Designing a minibinder against a Hafnia MafI family immunity protein

The target is a MafI family immunity protein from Hafnia, possibly just one domain of it. Its binding site is mostly helical and strongly acidic, with glutamates and aspartates around a patch containing phenylalanine, tyrosine and cysteine.

Target sequence: MNIKYQEIENHLSSLLKALEQIFSSSEIAEVHEFIDYGEYGCALDTVMDIITDENKIINNYVLTKIINIYIIMDLDFDIARNKLSKYIIE

Starting minibinder, 91 residues: SEEDEKRLRRQEKFIVEHSRDLPEEDRERGEEAYEAAREYLRRGDAERAFYILRRALLRVRLAAARAAGQREQARELEQQIEVLERDYRSR

Modelled complex:
Amino acid sequence: MNIKYQEIENHLSSLLKALEQIFSSSEIAEVHEFIDYGEYGCALDTVMDIITDENKIINNYVLTKIINIYIIMDLDFDIARNKLSKYIIE
Amino acid sequence: SEEDEKRLRRQEKFIVEHSRDLPEEDRERGEEAYEAAREYLRRGDAERAFYILRRALLRVRLAAARAAGQREQARELEQQIEVLERDYRSR
């Protein structure tokens, strides 16, 4: 496994720990399975979809972790900020 | 379960997204996998339903890698499919 993929995996695992009190155990397992198979893009997209589809309320700490993963994966983090803006409680 | 149905729909979305630019045959194969997985989930066999969907996603990614001439990526995906199938058979 290349060092960049290990860094992405570590950040996704840290995000899942932050989500343990927000996501159900089934939702956590769904994301974790993508991580285990190296499907990091699908893992991140699944987190975003669960938040928006299930109207999960997150805090700025979780938002920051998501934005950091977008940056590491060279994705447009403004998409994440805009999509999640109505789900944040400080 | 309701959560299984939501998971199934999310995985279908990934298959559709990765097959969007592929030939019709590959897109149809993805649709068939989704319908088969829906039927197994309806019968209560969630393990088989999600095995079918994961295999379909890997197959779509393999088709895309072959179309792009990415031979090393294609070989890795072929190996992942073999491992997935062997793991499922051993249950």

All binding effects here are estimated from computed structures, and none has been tested in an experiment. At the start, binder helix 1 sets lysines and arginines against the target's acids and a phenylalanine against target Phe34, while helix 3 reaches target Glu33, Tyr37 and Glu39. Each mutant is a swap in the binder, made on the running best and compared with it.

1. Lys6→Ala shortens a helix 1 lysine that lies against target Glu54 and forms a salt bridge with it. Computed binding is about the same, so the starting design remains the running best. Ala6 hardly reaches the glutamate, which suggests that this bridge adds little, as is common for charge pairs that compete with water.

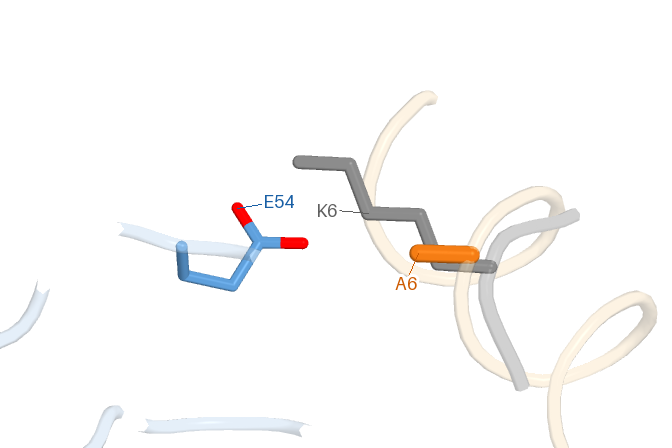
Lys6→Ala beside target Glu54, with the old side chain in gray, the new one in orange and the target residue in blue. Dashes in these pictures mark polar contacts in a single prediction; only those that persist from model to model count as bonds in the text.

2. Val16→Ala trims a helix 1 residue that has no consistent contact with the target. By the model, the mutant is about as likely to bind, and the swap is not kept. Alanine makes no lasting contact either, so the interface probably feels little difference.

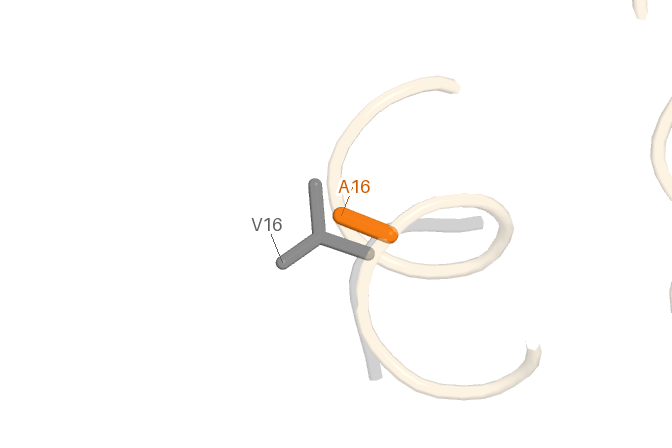
Val16→Ala, with no target residue near enough to draw.

3. Arg7→Tyr replaces a helix 1 arginine that rests on target Glu30 and forms a salt bridge with target Glu33. Computed binding goes down sharply, and the arginine stays. The model cannot place this mutant with confidence, so there are no new contacts to read. A neutral ring is presumably a poor substitute for a flexible positive side chain between two acids.

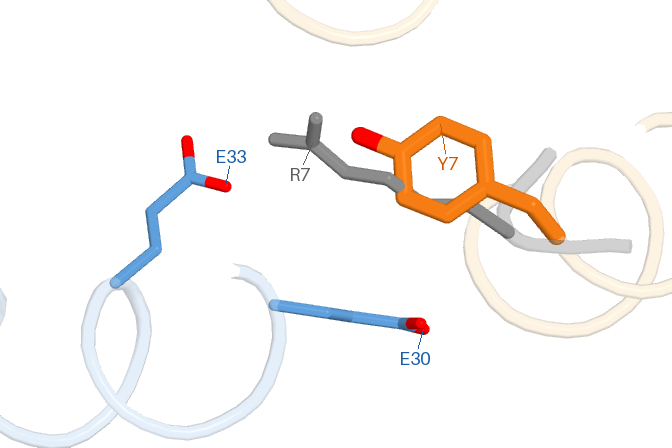
Arg7→Tyr with target Glu30 and Glu33.

4. Gln80→Tyr changes a helix 4 glutamine that makes no regular contact with the target. This mutant is more likely to bind, by the model, and becomes the running best. Tyr80 lies against target Tyr37 and Gly38, and binder Arg54 picks up contact with target Phe34. The ring probably covers surface that glutamine leaves open, helped by the close approach a glycine allows.

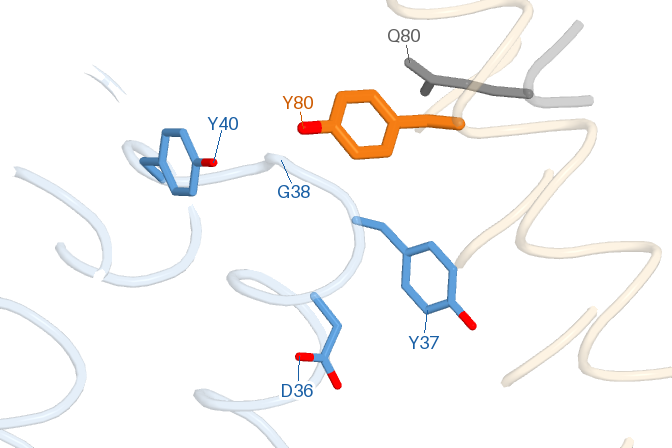
Gln80→Tyr with target Asp36, Tyr37, Gly38 and Tyr40.

5. Arg54→Lys alters a helix 3 residue that touches target Glu33, Phe34 and Tyr37, with a salt bridge to the glutamate. Computed binding goes down, and the swap is dropped. Lys54 keeps its contact and bridge with target Glu33 but leaves both aromatic rings. Since the charge is unchanged, the lost ring contacts are the likely cost.

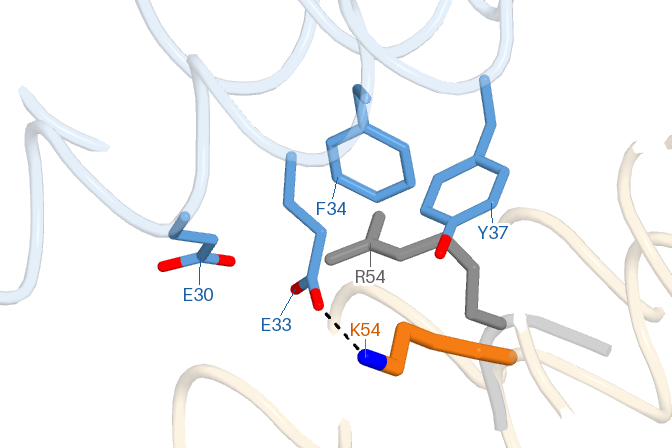
Arg54→Lys with target Glu30, Glu33, Phe34 and Tyr37.

6. Leu57→Ser puts a small polar residue in helix 3, where leucine sits against target Phe34. The model finds the mutant less likely to bind, so leucine stays. Ser57 only grazes target Glu39. Elsewhere, binder Gln11 leaves target Phe34, and hydrogen bonds disappear between binder Glu3 and target Ser26 and between binder Asp87 and target Tyr37. The leucine's hydrophobic contact may help seat the whole binder.

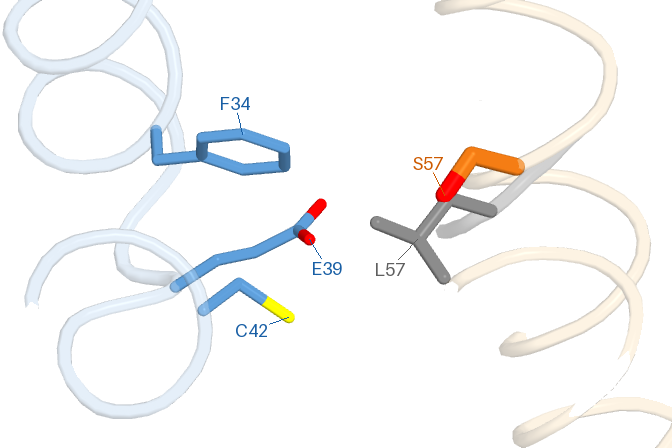
Leu57→Ser with target Phe34, Glu39 and Cys42.

7. Asp87→Val exchanges a helix 4 aspartate that hydrogen-bonds to target Tyr37. Computed binding falls, leaving the running best as it is. Val87 scarcely meets the tyrosine, and its side chain cannot accept a hydrogen bond. A new bond from binder Arg61 to the backbone of target Gly38 apparently does not make up the loss.

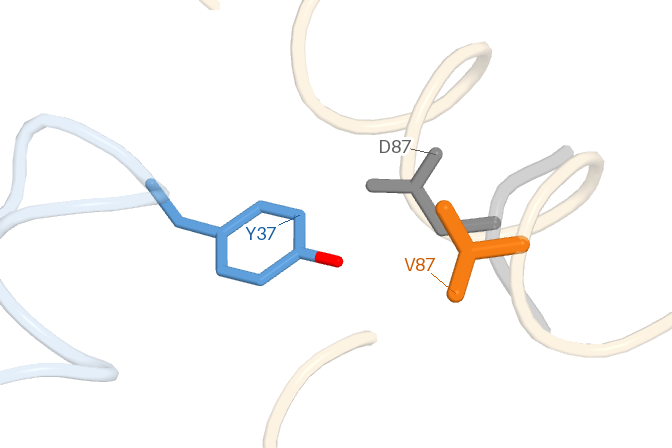
Asp87→Val beside target Tyr37.

8. Glu76→Phe places an aromatic ring in helix 4, where glutamate just brushes target Tyr5. By the model, this mutant is far less likely to bind, and it is set aside. No reliable arrangement of the complex emerges. The glutamate's faint contact does not explain such a large effect.

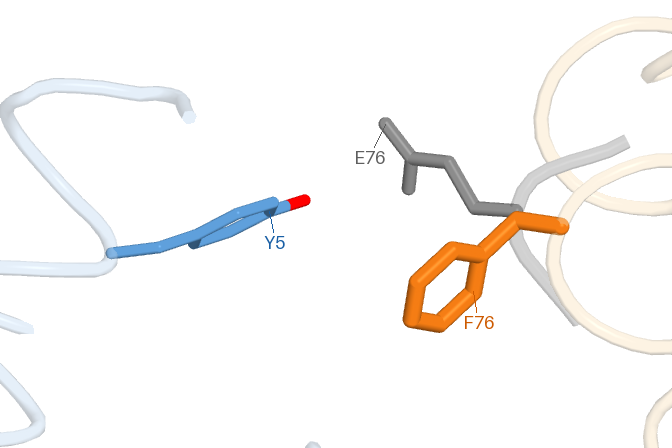
Glu76→Phe beside target Tyr5.

9. Arg61→Trp replaces a helix 3 arginine that lies along target Glu39 in a salt bridge. Computed binding holds roughly level, and the swap is not carried forward. Trp61 touches target Phe34, Tyr37 and Glu39. Binder Lys6 gains a hydrogen bond to the backbone of target Asp53, while binder Arg10 bridges to that aspartate and meets target Asp49. However, Lys6 stops resting on target Glu54, and binder Gln11 and Arg54 both leave target Phe34. The gains and losses may simply cancel.

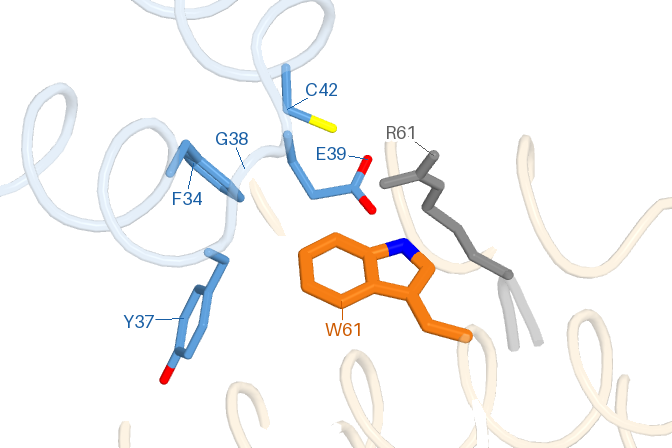
Arg61→Trp with target Phe34, Tyr37, Gly38, Glu39 and Cys42.

10. Leu84→Phe enlarges a helix 4 side chain that rests against target Tyr37. Computed binding goes down a long way, so leucine is retained. Phe84 still touches the tyrosine, but binder Tyr80 loses target Gly38 and binder Asp87 loses its hydrogen bond to target Tyr37. The bigger, stiffer ring probably disturbs the fit of its neighbors.

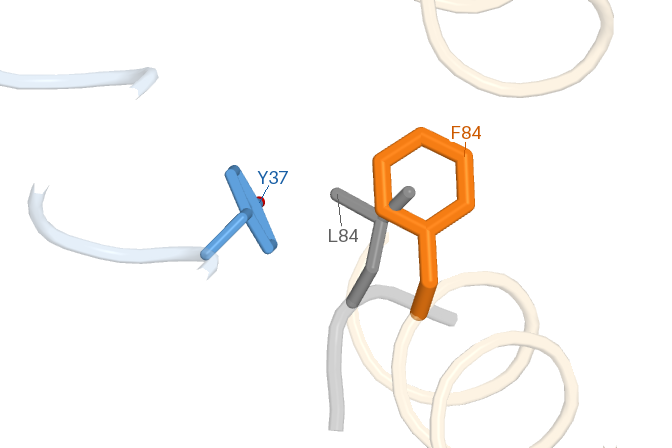
Leu84→Phe beside target Tyr37.

11. Arg10→Met changes a helix 1 arginine that forms a salt bridge with target Glu30 and leans on target Ile50. The mutant is much less likely to bind, by the model, and is discarded. Its position on the target is too uncertain to interpret. Methionine offers a long, flexible chain without a charge, so the charge is probably an important part of what arginine supplies.

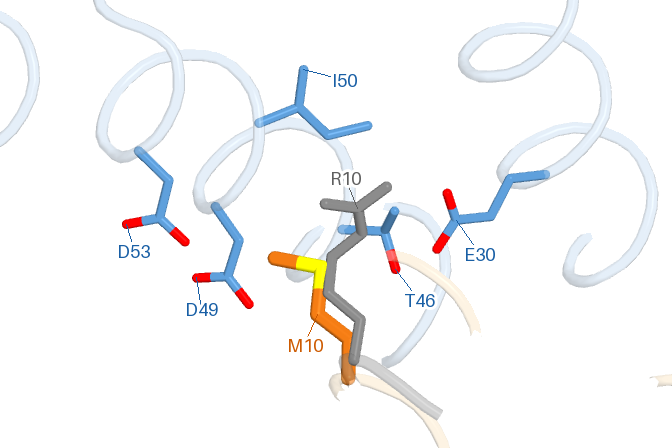
Arg10→Met, overlaid on the earlier design's pose, with target Glu30, Thr46, Asp49, Ile50 and Asp53.

12. Arg7→Trp returns to the helix 1 arginine that contacts target Glu30 and pairs with target Glu33. Computed binding drops steeply, and the running best is unchanged. As with tyrosine, the model finds no dependable placement. Both swaps remove the charge and add a rigid ring, so either change could be responsible.

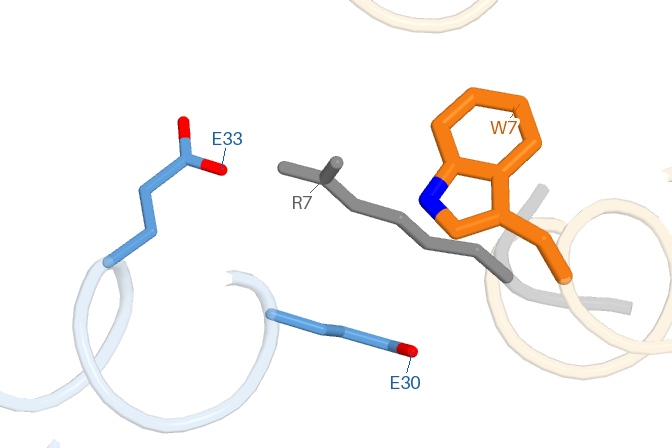
Arg7→Trp with target Glu30 and Glu33.

13. Leu58→Phe adds bulk in helix 3, where leucine touches target Glu39. The model rates this mutant less likely to bind, and it is not kept. Phe58 reaches target Tyr37 as well as Glu39, and binder Phe14 gains contact with target Thr46. Meanwhile binder Arg54 leaves target Phe34, and the hydrogen bond from binder Asp87 to target Tyr37 breaks. The added contacts seem to displace more useful ones.

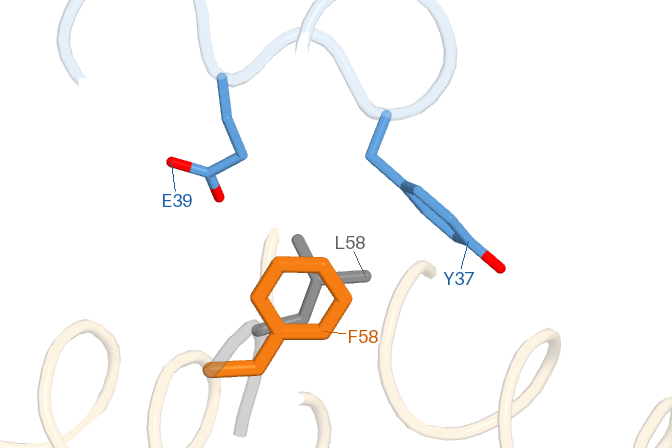
Leu58→Phe with target Tyr37 and Glu39.

14. Phe14→Ala removes the helix 1 ring that sits against target Phe34, Cys42 and Asp45. Computed binding goes down, so phenylalanine stays. Ala14 retains only a glancing contact with target Cys42. A methyl group is probably too small to cover this partly nonpolar patch within the acidic surface.

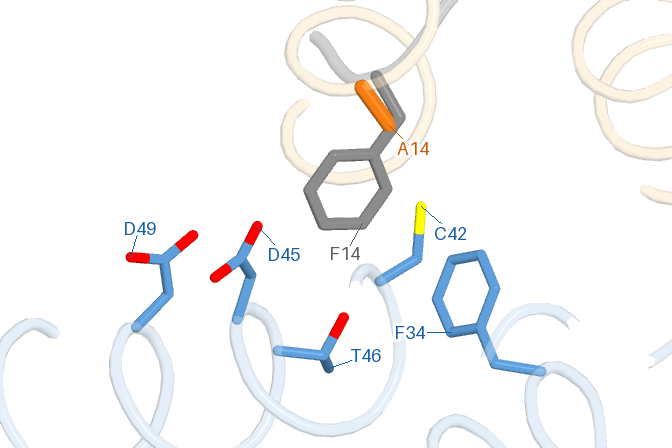
Phe14→Ala with target Phe34, Cys42, Asp45, Thr46 and Asp49.

15. Lys6→Tyr puts a ring in place of the helix 1 lysine paired with target Glu54. The result is less likely to bind, by the model, and lysine is retained. Tyr6 rests on target Asp53 instead, and binder Val83 gains contact with target Tyr37. Alanine also gives up the salt bridge, at no clear cost, so the likelier problem is the ring's fit along this acidic stretch.

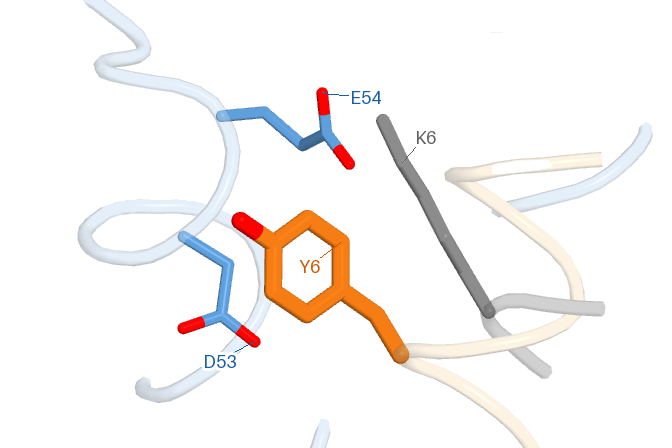
Lys6→Tyr with target Asp53 and Glu54.

16. Arg61→Lys exchanges one positive residue for another in helix 3, where arginine touches target Glu39 and forms a salt bridge with it. Computed binding barely moves, and the running best stands. Lys61 reproduces both interactions, which plausibly accounts for the similar result.

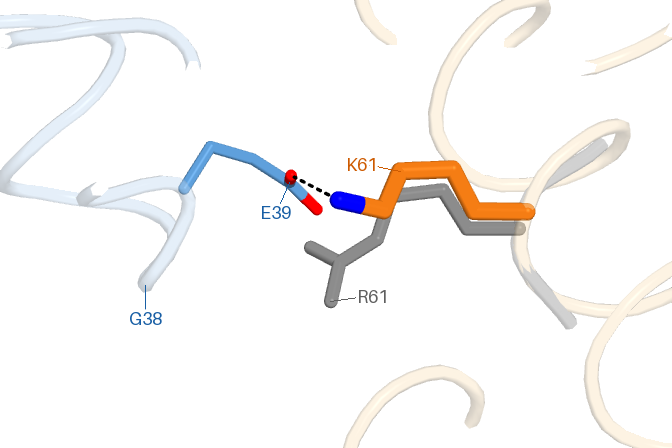
Arg61→Lys with target Gly38 and Glu39.

17. Arg54→Gln puts a neutral amide in helix 3, where arginine bridges to target Glu33 and lies against it, Phe34 and Tyr37. Computed binding goes up by a large margin, and this mutant, which also carries Tyr80, becomes the running best. Gln54 keeps both target rings and lets go of the glutamate. Binder Glu3 loses its hydrogen bond to target Ser26, and binder Gln11 leaves target Phe34. Lysine makes the opposite trade at this position, so the rings appear to matter more than the bridge. Glutamine may also be easier to bury than a charged group, though the contacts alone do not explain the size of the gain.

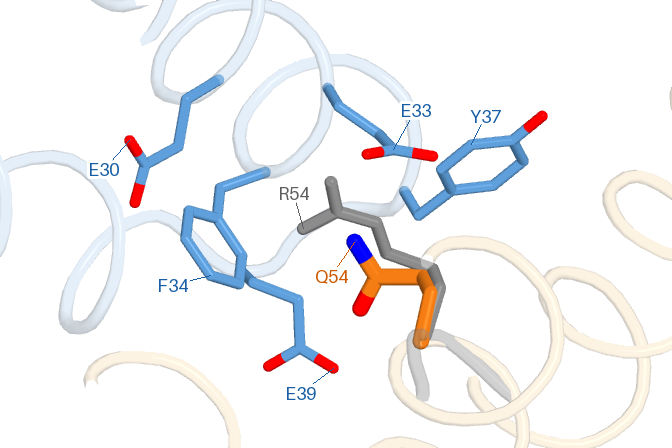
Arg54→Gln with target Glu30, Glu33, Phe34, Tyr37 and Glu39.

18. Lys6→His changes the helix 1 lysine that rests on target Glu54 in a salt bridge. By the model, the mutant is far less likely to bind, so the swap is dropped. The complex has no trustworthy geometry to inspect. Histidine is a mostly neutral ring and may fit poorly, as tyrosine seems to, but why the penalty is so large is unclear.

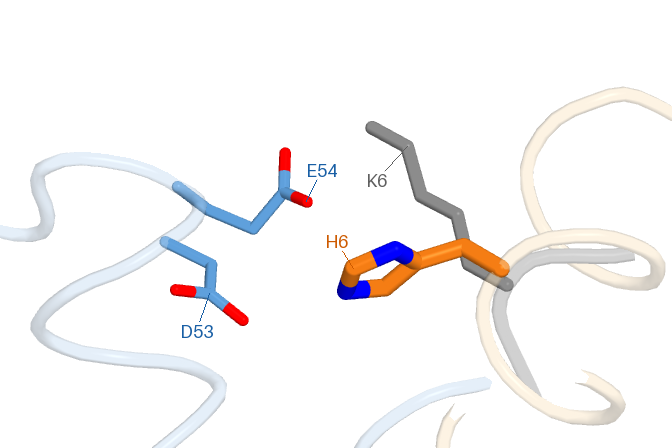
Lys6→His, overlaid on the earlier design's pose, with target Asp53 and Glu54.

19. Arg61→Asp reverses the charge of the helix 3 residue that contacts and pairs with target Glu39. Computed binding goes up, making this the running best. Asp61 sits close to the like charge of that glutamate, which would normally be unfavorable. Elsewhere, binder Glu3 regains its hydrogen bond to target Ser26 and binder Gln11 returns to target Phe34. A small shift in the binder's seating may be responsible, since the local contact does not explain the gain.

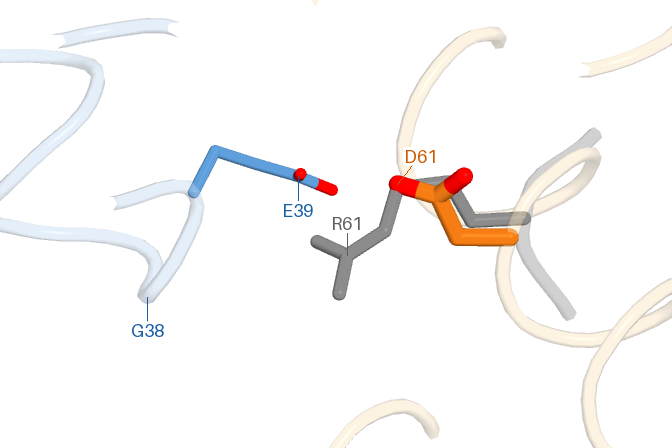
Arg61→Asp with target Gly38 and Glu39.

The best design overall is Arg54→Gln/Arg61→Asp/Gln80→Tyr. By the model, it is far more likely to bind than the starting design, and its interface is predicted with confidence.

Final sequence: SEEDEKRLRRQEKFIVEHSRDLPEEDRERGEEAYEAAREYLRRGDAERAFYILQRALLRVDLAAARAAGQREQARELEQYIEVLERDYRSR

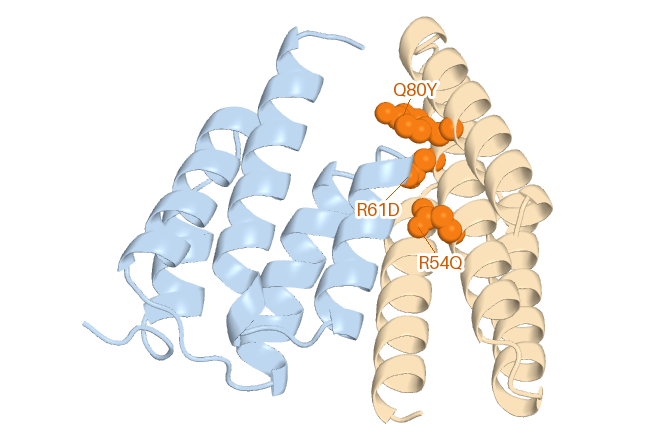
The whole final complex, with the target in pale blue, the binder in pale orange and the side chains that differ from the start as orange spheres.

On binder helix 1, the predictions favor arginines at positions 7 and 10, facing target Glu30 and Glu33, and a large hydrophobic side chain such as Phe14 over target Phe34 and Cys42. Binder position 6 accepts lysine or alanine, but neither of the rings tried there.

On helices 3 and 4, they favor a close fit around target Phe34, Tyr37 and Gly38. In the binder, that means a neutral glutamine at 54 touching both target rings, leucines at 57, 58 and 84, a tyrosine at 80, and a hydrogen bond acceptor such as aspartate at 87. Binder position 61 needs no positive charge and does best with aspartate, although that swap is tried only alongside Gln54.

The changes to avoid in the binder, according to the model, are replacing Arg7 or Arg10 with bulky neutral residues, shrinking Phe14 or Leu57, putting valine at 87, and putting phenylalanine at 58, 76 or 84. Acidic as this target is, the predictions do not reward a salt bridge at every opportunity: they favor keeping the key arginines on helix 1 and fitting helices 3 and 4 to the target's aromatic patch.